Designing a helical minibinder against a DUF1697 domain-containing protein

A protein surface that mixes hydrocarbon with charge poses a chemical problem. Covering its nonpolar side chains releases water favorably, but covering its carboxylates and backbone groups is costly unless they receive new partners. The site on this target, a DUF1697 domain-containing protein, was such a surface, with aliphatic, aromatic and acidic residues spread across loops, strands and helices.

The target sequence was: MEHIILLRGVTPNGKNAIPKMSYLVDILTEAGFQQVRTYIQSGNIILESNLSLEEIREQVHTLIKEKIGADLKIIIKNKDIFKNIVQENPFGEHYLYDRVHVIFYQEPIQSLPLEKLKIDYGEEEICVGNHCLYLYLPRTAKQKKLNTNYLEKLFNVDLTMRKLNVVEKLLSK

The starting binder, 71 residues long, was: QNELFREFQRFLKRATPKNARSARQEAQSFIRQARRELREARKSGDKKKAAQYEQVAKLMFLEAYKFFASQ

Folding the sequences together gives this model.
């Protein structure tokens, strides 16, 4: 079964940097994961495994911490869920595609306290998807409030964000 | 009486799994329209209309979530 793994909190430098993505591929392959590949420096991993999602999350987190030293939270979903996320984008022709973002979380959507969201974020918009939250973040927004920091505090849940076009390119890898 | 909300409810009754992407886009359009009415009411100082559309936008958001999460 093919999975996509999103590393939360990768930085370009410092403790939570991943200096070589090829080394990340090597340590995961040595651990028995199949067809391991990465996309861009933000920490997007594609692999095959028959382990449970929880087992994969635990092993990947441990390997990265022990072999690389970074302490990164892991969000993992089957590749088919990412396909649905791209197909179910609620922001149509009146939106700039490159300004659509996806918020990922590991918890079930029913456990997120969505009632805490504000009704109006000005030019910024949020829409609940089946597997994610979609954000529209136009560069011209006068108030810039919707981000992972704000939503993590609001929901008390670890989140990560990717641009929708990055998610789309992950599906082609 | 909120006609936009009644239109939204009729729309949701007709939505099917085959039309999920377009239905989600249309649901977002309804929510955007309710939010636009809310902003206009606040600018004009119409507190009753603002309270009405604040509730409408909130209910639309929650109903859309419940509908699409059940798919």
């Amino acid at each position: 079964m093919e999975h996509i793994i999103l590393l939360r909190g990768v930085t370009p430098n410092g403790k939570n940097a991943i200096p070589k993505m090829s080394y990340l591929v090597d340590i995961l392959t040595e651990a028995g994961f199949q067809q391991v590949r990465t996309y861009i420096q933000s920490g997007n991993i594609i692999l095959e495994s028959n382990l449970s999602l929880e087992e994969i999350r635990e092993q990947v987190h441990t390997l990265i911490k022990e072999k690389i030293g970074a302490d990164l939270k892991i969000i993992i979903k089957n590749k088919d869920i990412f396909k649905n996320i791209v197909q179910e984008n609620p922001f149509g022709e009146h939106y700039l595609y490159d300004r659509v973002h996806v918020i990922f979380y590991q918890e079930p959507i029913q456990s997120l306290p969505l009632e805490k969201l504000k009704i109006d974020y000005g030019e910024e918009e949020i829409c609940v998807g089946n597997h994610c939250l979609y954000l529209y973040l136009p560069r011209t927004a006068k108030q810039k409030k919707l981000n992972t920091n704000y939503l993590e505090k609001l929901f008390n849940v670890d989140l990560t964000m990717r641009k929708l076009n990055v998610v789309e390119k992950l599906l082609s890898k | 009486q909120n006609e936009l909300f009644r239109e939204f409810q009729r729309f949701l009754k007709r939505a099917t799994p085959k039309n999920a992407r377009s239905a989600r886009q249309e649901a977002q359009s309804f929510i955007r329209q309710a939010r636009r009415e809310l902003r206009e009411a606040r600018k004009s100082g119409d507190k009753k209309k603002a309270a009405q559309y604040e509730q409408v936008a909130k209910l639309m958001f929650l109903e859309a979530y419940k509908f699409f999460a059940s798919q």

Nothing was measured in a laboratory: the structures were predicted, and each effect was judged from a computed assessment of the interface. The binder's second helix made mostly polar contacts with the target, while its third helix lay against aliphatic side chains. Each variant carried one substitution in the binder and was compared with the working design, meaning the best design up to that point.

Arg32→Asn changed a second-helix residue that hydrogen-bonded to target Tyr95 and lay against both that ring and Glu125. The substitution was predicted to weaken binding. The variant could not be placed reliably on the target, so its contacts were unknown. Asparagine probably lacked the reach for Tyr95, and it offered no positive charge to Glu125.

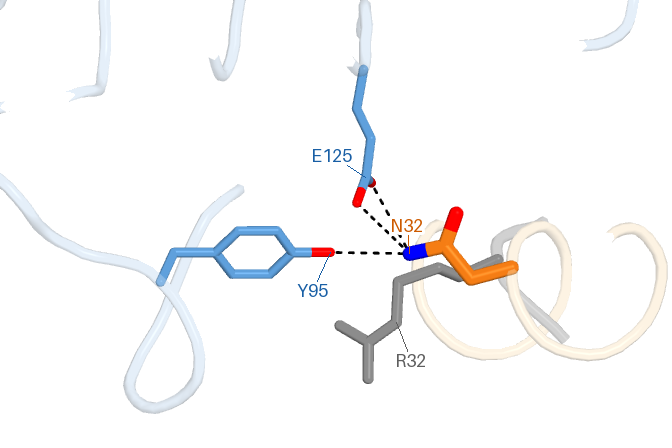
Arg32→Asn is shown near target Tyr95 and Glu125, with the old side chain in gray, the new one in orange and target residues in blue. Throughout, dashed lines are the polar contacts of just the one model drawn; the text counts only contacts that most of the models share.

On the third helix, Phe61→Val replaced a ring that rested on target Leu117 and Val128. This was predicted to be harmful, and no dependable model of the complex emerged. Valine is hydrophobic too, but it may have been too short to cover the patch, and its branched shape suits a helix less well.

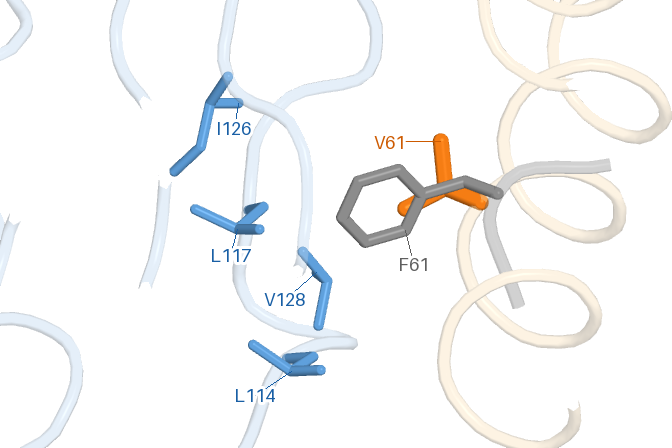
Phe61→Val is shown with target Leu114, Leu117, Ile126 and Val128.

Arg24→Glu reversed the charge of a second-helix residue that touched target Pro90 and hydrogen-bonded to Asn130 and the backbone of Val128. Binding was predicted to weaken. The binder's placement became uncertain, plausibly because glutamate cannot donate a hydrogen bond to a backbone carbonyl and would bring negative charge near target Glu88.

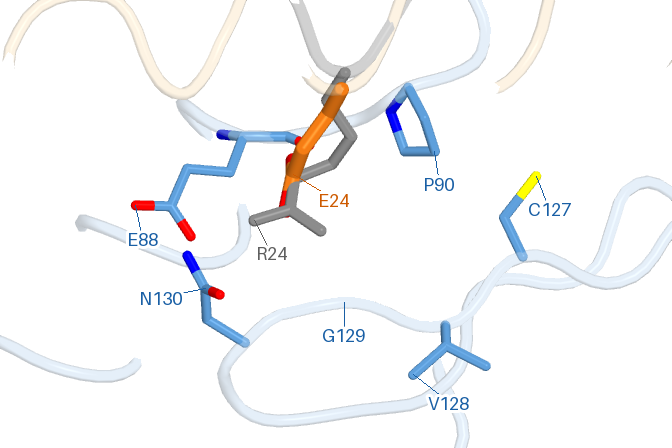
Arg24→Glu is shown among target Glu88, Pro90, Val128 and Asn130.

Near the end of the third helix, Ala69→Arg lengthened a side chain that only grazed target Asn130. The change was predicted to strengthen binding. Arginine reached target Ile109, which suggested that the hydrocarbon part of its long side chain extended the nonpolar contact. This variant became the working design.

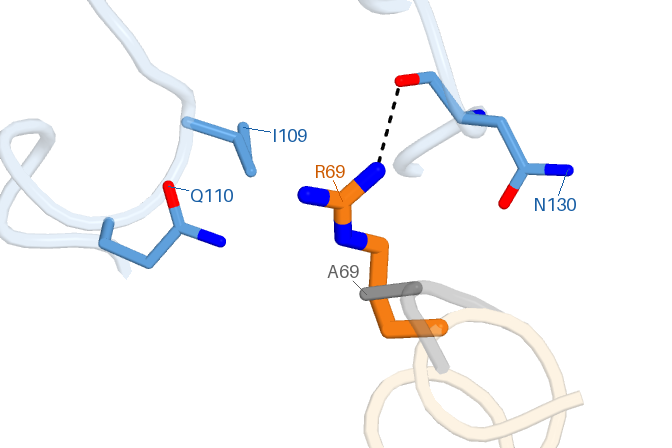
Ala69→Arg is shown beside target Ile109, Gln110 and Asn130.

Glu54→Ile put a hydrophobic residue at a third-helix position in marginal contact with target Ile119. It was predicted to be very harmful, and the variant had no well-defined position on the target. Pairing isoleucine with isoleucine might seem natural, and the glutamate's slight contact did not explain so large a loss.

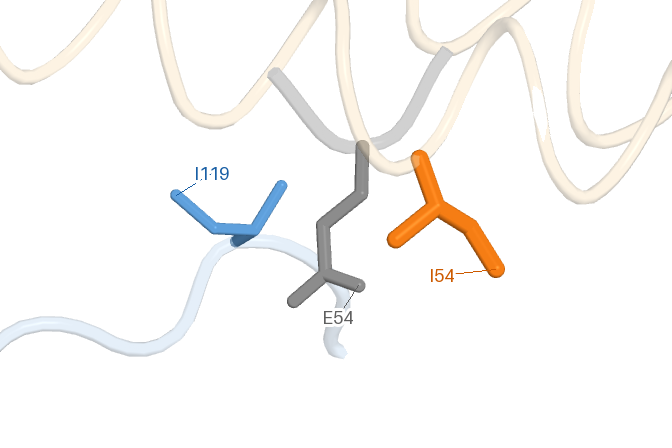
Glu54→Ile is shown next to target Ile119.

Gln28→Tyr altered a second-helix residue that sat against target Phe91 and hydrogen-bonded to Glu125. The prediction was for weaker binding. No trustworthy contacts could be read, but the rigid ring may have fitted poorly where a slim, flexible amide had satisfied both an aromatic and an acidic neighbor.

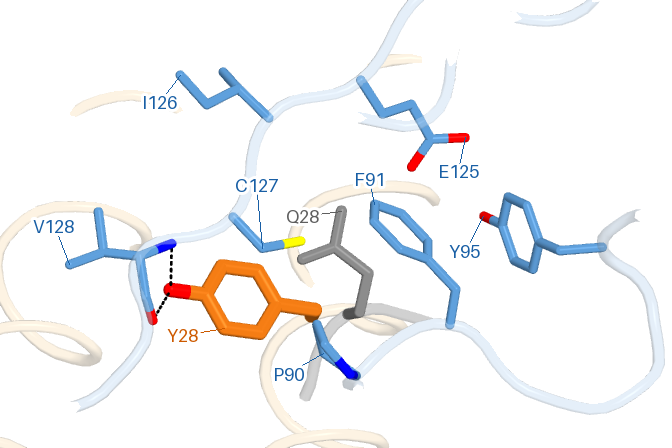
Gln28→Tyr is shown with target residues including Phe91, Tyr95 and Glu125.

Tyr65→Ile exchanged a third-helix ring that spanned target Ile109, Leu114 and Val128 for a smaller aliphatic group. The substitution was predicted to be harmless, with no clear gain. Isoleucine kept only the Leu114 contact, and the binder shifted. Its Arg24 met target Asn130, its Gln28 met Cys127, and its Arg32 hydrogen-bonded to the Pro90 backbone. Meanwhile Arg24 left target Glu88, and binder Gln25 left Pro90 and Gly92. These gains and losses apparently balanced, and the working design kept tyrosine.

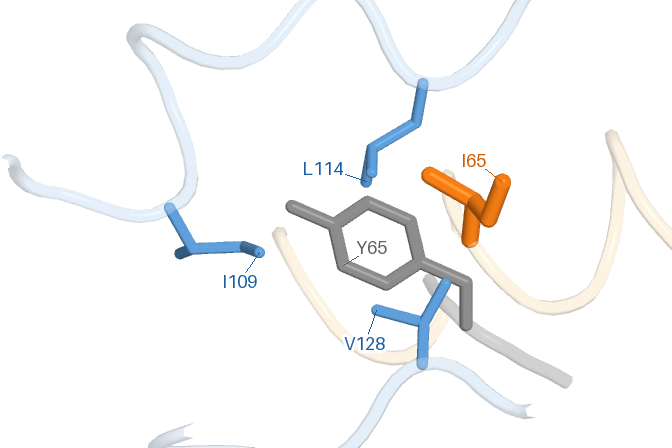
Tyr65→Ile is shown against target Ile109, Leu114 and Val128.

Ala57→Glu added length and charge to a third-helix residue that just brushed target Ile119. This was predicted to weaken binding greatly, leaving no reliable bound arrangement. A carboxylate here may have been crowded against the nonpolar Ile119 or repelled by target Asp120.

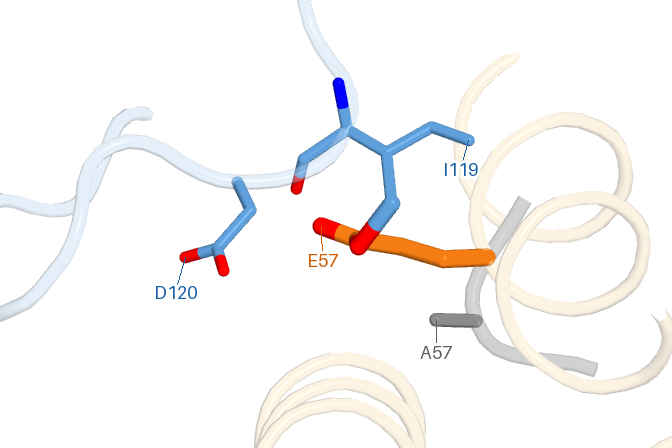
Ala57→Glu is shown near target Ile119 and Asp120.

Glu54→Phe offered target Ile119 an aromatic ring in place of the glutamate that skimmed it. Predicted binding weakened sharply, and the complex could not be modelled with confidence. Since a branched and an aromatic side chain had fared alike, the loss of glutamate seemed more important than the shape of its replacement.

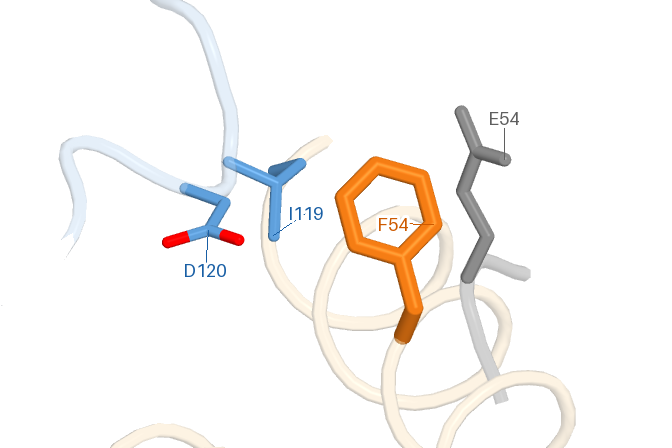
Glu54→Phe is shown with target Ile119 and Asp120.

Arg24→Lys preserved the positive charge of a residue that, in the working design, lay against target Glu88 and Pro90 and hydrogen-bonded to Asn130. It was predicted to be strongly harmful. The new contacts could not be established. Taken with the glutamate variant, the result suggested that charge alone was insufficient, and that arginine's reach or its flat guanidinium group mattered.

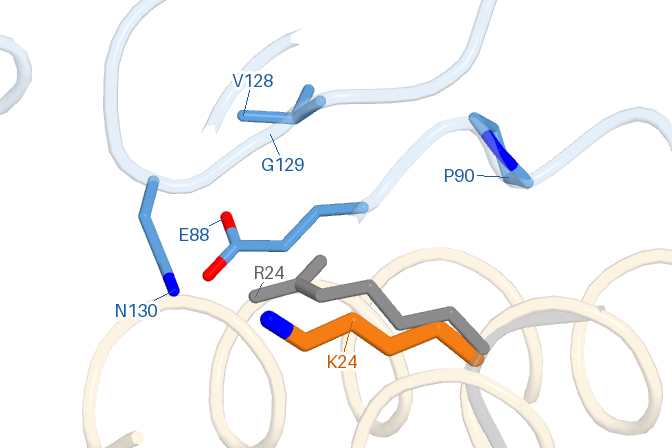
Arg24→Lys is shown near target Glu88, Pro90 and Asn130, with the variant superimposed on the earlier design's pose.

Glu54→Ala trimmed the side chain at the edge of target Ile119 to a methyl group. A large weakening of binding was predicted, with no credible placement of the binder. Alanine is small and favors helices, so excess bulk could not be the common explanation at this position.

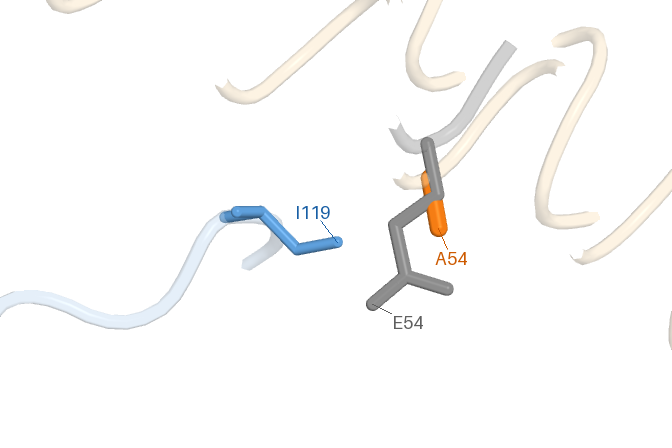
Glu54→Ala is shown beside target Ile119.

Arg69→Leu placed a purely nonpolar side chain where arginine leaned on target Ile109. The exchange was predicted to be harmful. Leucine still touched Ile109, but binder Tyr65 lost its own contact with that residue, and binder Arg24 and Gln25 parted from target Glu88 and Gly92, respectively. Arginine's advantage over both alanine and leucine may therefore have involved how its length or charge seated the whole binder.

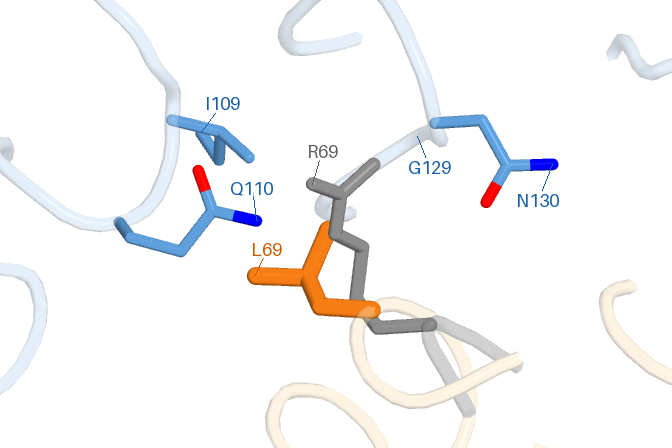
Arg69→Leu is shown with target Ile109, Gln110, Gly129 and Asn130.

Arg39→Asn replaced the second-helix residue that formed a salt bridge with target Asp120. It was predicted to weaken binding severely. The bound geometry was left in doubt, but a short, neutral amide could not have reproduced the ion pair, which probably anchored this end of the helix.

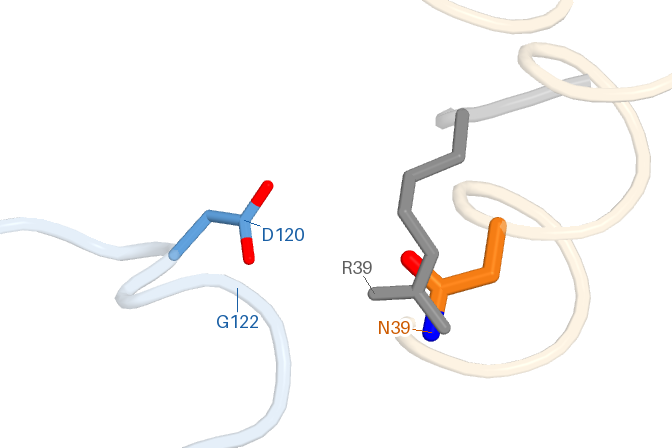
Arg39→Asn is shown near target Asp120 and Gly122.

Gln28→Ala shortened the side chain that touched target Phe91 and hydrogen-bonded to Glu125. This was predicted to be very harmful, and it yielded no convincing complex. With both a larger and a smaller residue disfavored, the position appeared to need glutamine's particular combination of length and hydrogen bonding.

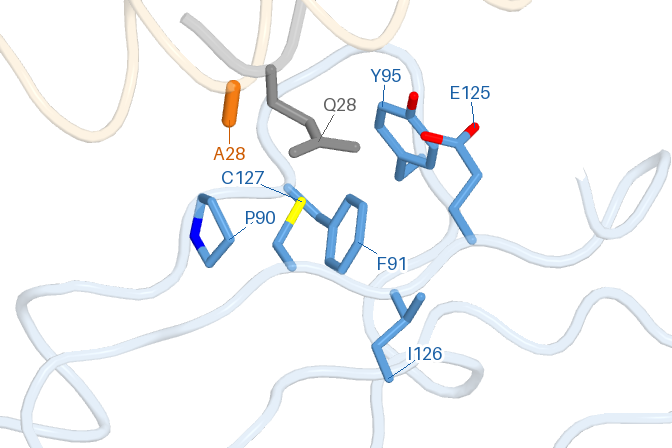
Gln28→Ala is shown among target Pro90, Phe91, Glu125 and Cys127.

Glu54→Pro introduced a cyclic residue into the third helix, where glutamate lightly touched target Ile119. Binding was predicted to become much weaker, and the binder's position was unresolved. Proline can disrupt a helix, but isoleucine, phenylalanine and alanine had also been very costly. All of them removed the carboxylate, which might have stabilized the binder through its own basic residues, although the target contacts gave no evidence on this.

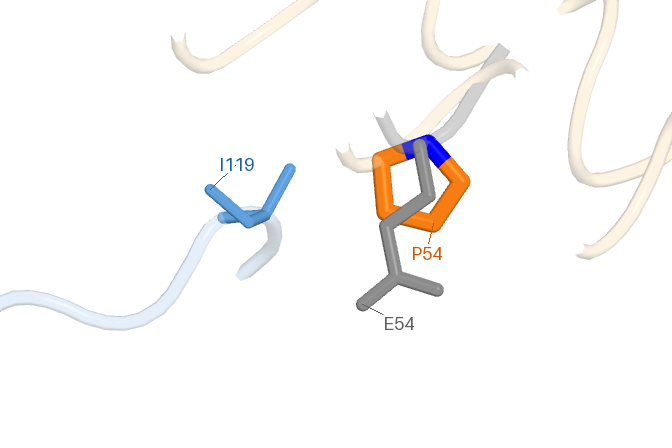
Glu54→Pro is shown by target Ile119, with the variant superimposed on the earlier design's pose.

Ser29→Leu enlarged a small, polar second-helix residue that had no consistent contact with the target. The substitution was predicted to strengthen binding greatly. Leucine settled against target His94 and Tyr95. Farther along the helix, binder Arg39 gained contact with target Gly122 and a hydrogen bond to its backbone, while binder Arg24 lost its hydrogen bond to Asn130. The likely benefit was that leucine covered aromatic surface beyond serine's reach, perhaps aided by its greater preference for helices. The variant, which also carried Arg69, became the working design.

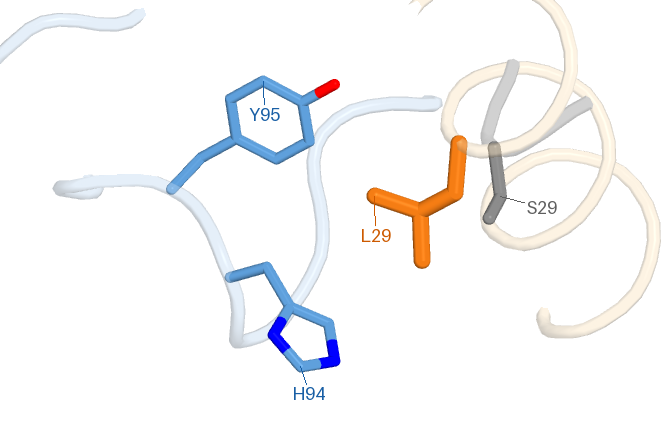
Ser29→Leu is shown with target His94 and Tyr95.

Phe5→Leu changed a first-helix residue that made no persistent contact with the target. Predicted binding was essentially unchanged. Leucine did not engage the target either, and it presumably served about as well within the binder's fold. The substitution was not carried forward.

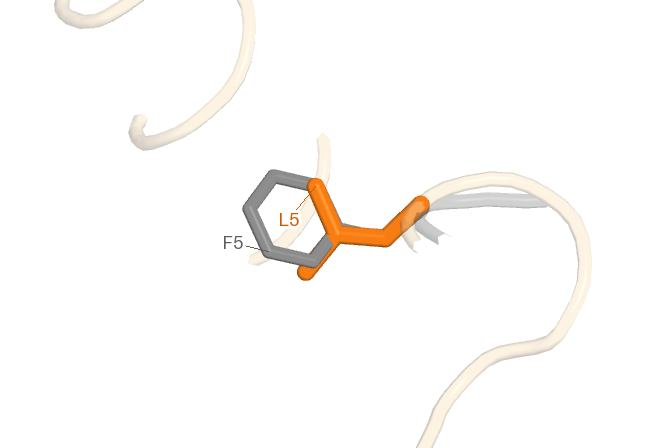
Phe5→Leu is shown with no target residue close enough to be drawn.

The best design overall thus combined Ser29→Leu and Ala69→Arg. It had a confidently modelled interface and was predicted to bind far more strongly than the starting binder.

Its sequence was: QNELFREFQRFLKRATPKNARSARQEAQLFIRQARRELREARKSGDKKKAAQYEQVAKLMFLEAYKFFRSQ

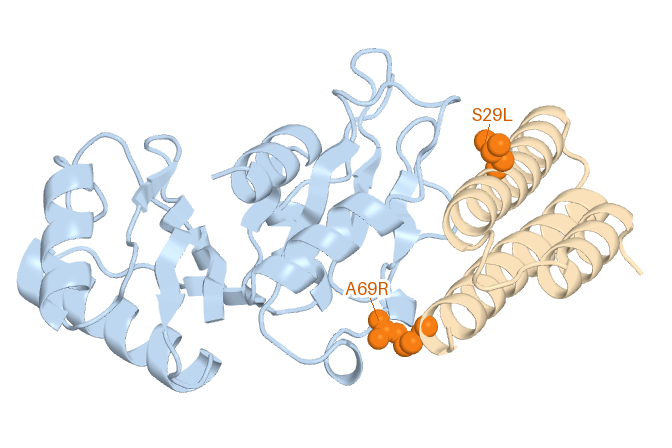
The whole final complex is shown with the target in pale blue, the binder in pale orange and the substituted side chains, Leu29 and Arg69, as orange spheres.

The predictions favored a second helix with long polar side chains aimed at the target's acidic groups. Binder Arg24 lay against Glu88, Gln28 joined Phe91 to Glu125, Arg32 engaged Tyr95 and Glu125, and Arg39 paired with Asp120. Every replacement tried at these positions was predicted to be harmful. Among them, position 29 favored nonpolar leucine over serine, facing target His94 and Tyr95. Binder Gln25 and Arg35 added hydrogen bonds to the target backbone but were never varied.

On the third helix, the predictions favored a large hydrophobic residue, Phe61, over target Leu117 and Val128, while position 65 accepted either tyrosine or isoleucine. Arginine was preferred at 69, although it was not among the final design's main contacts. Beside target Ile119, the binder did best with Glu54 and a small Ala57. The changes to avoid, by these predictions, were shortening the interface arginines, resizing Gln28, shrinking Phe61, placing glutamate at 24 or 57, and trading Glu54 for a nonpolar residue merely because its contact looked minor.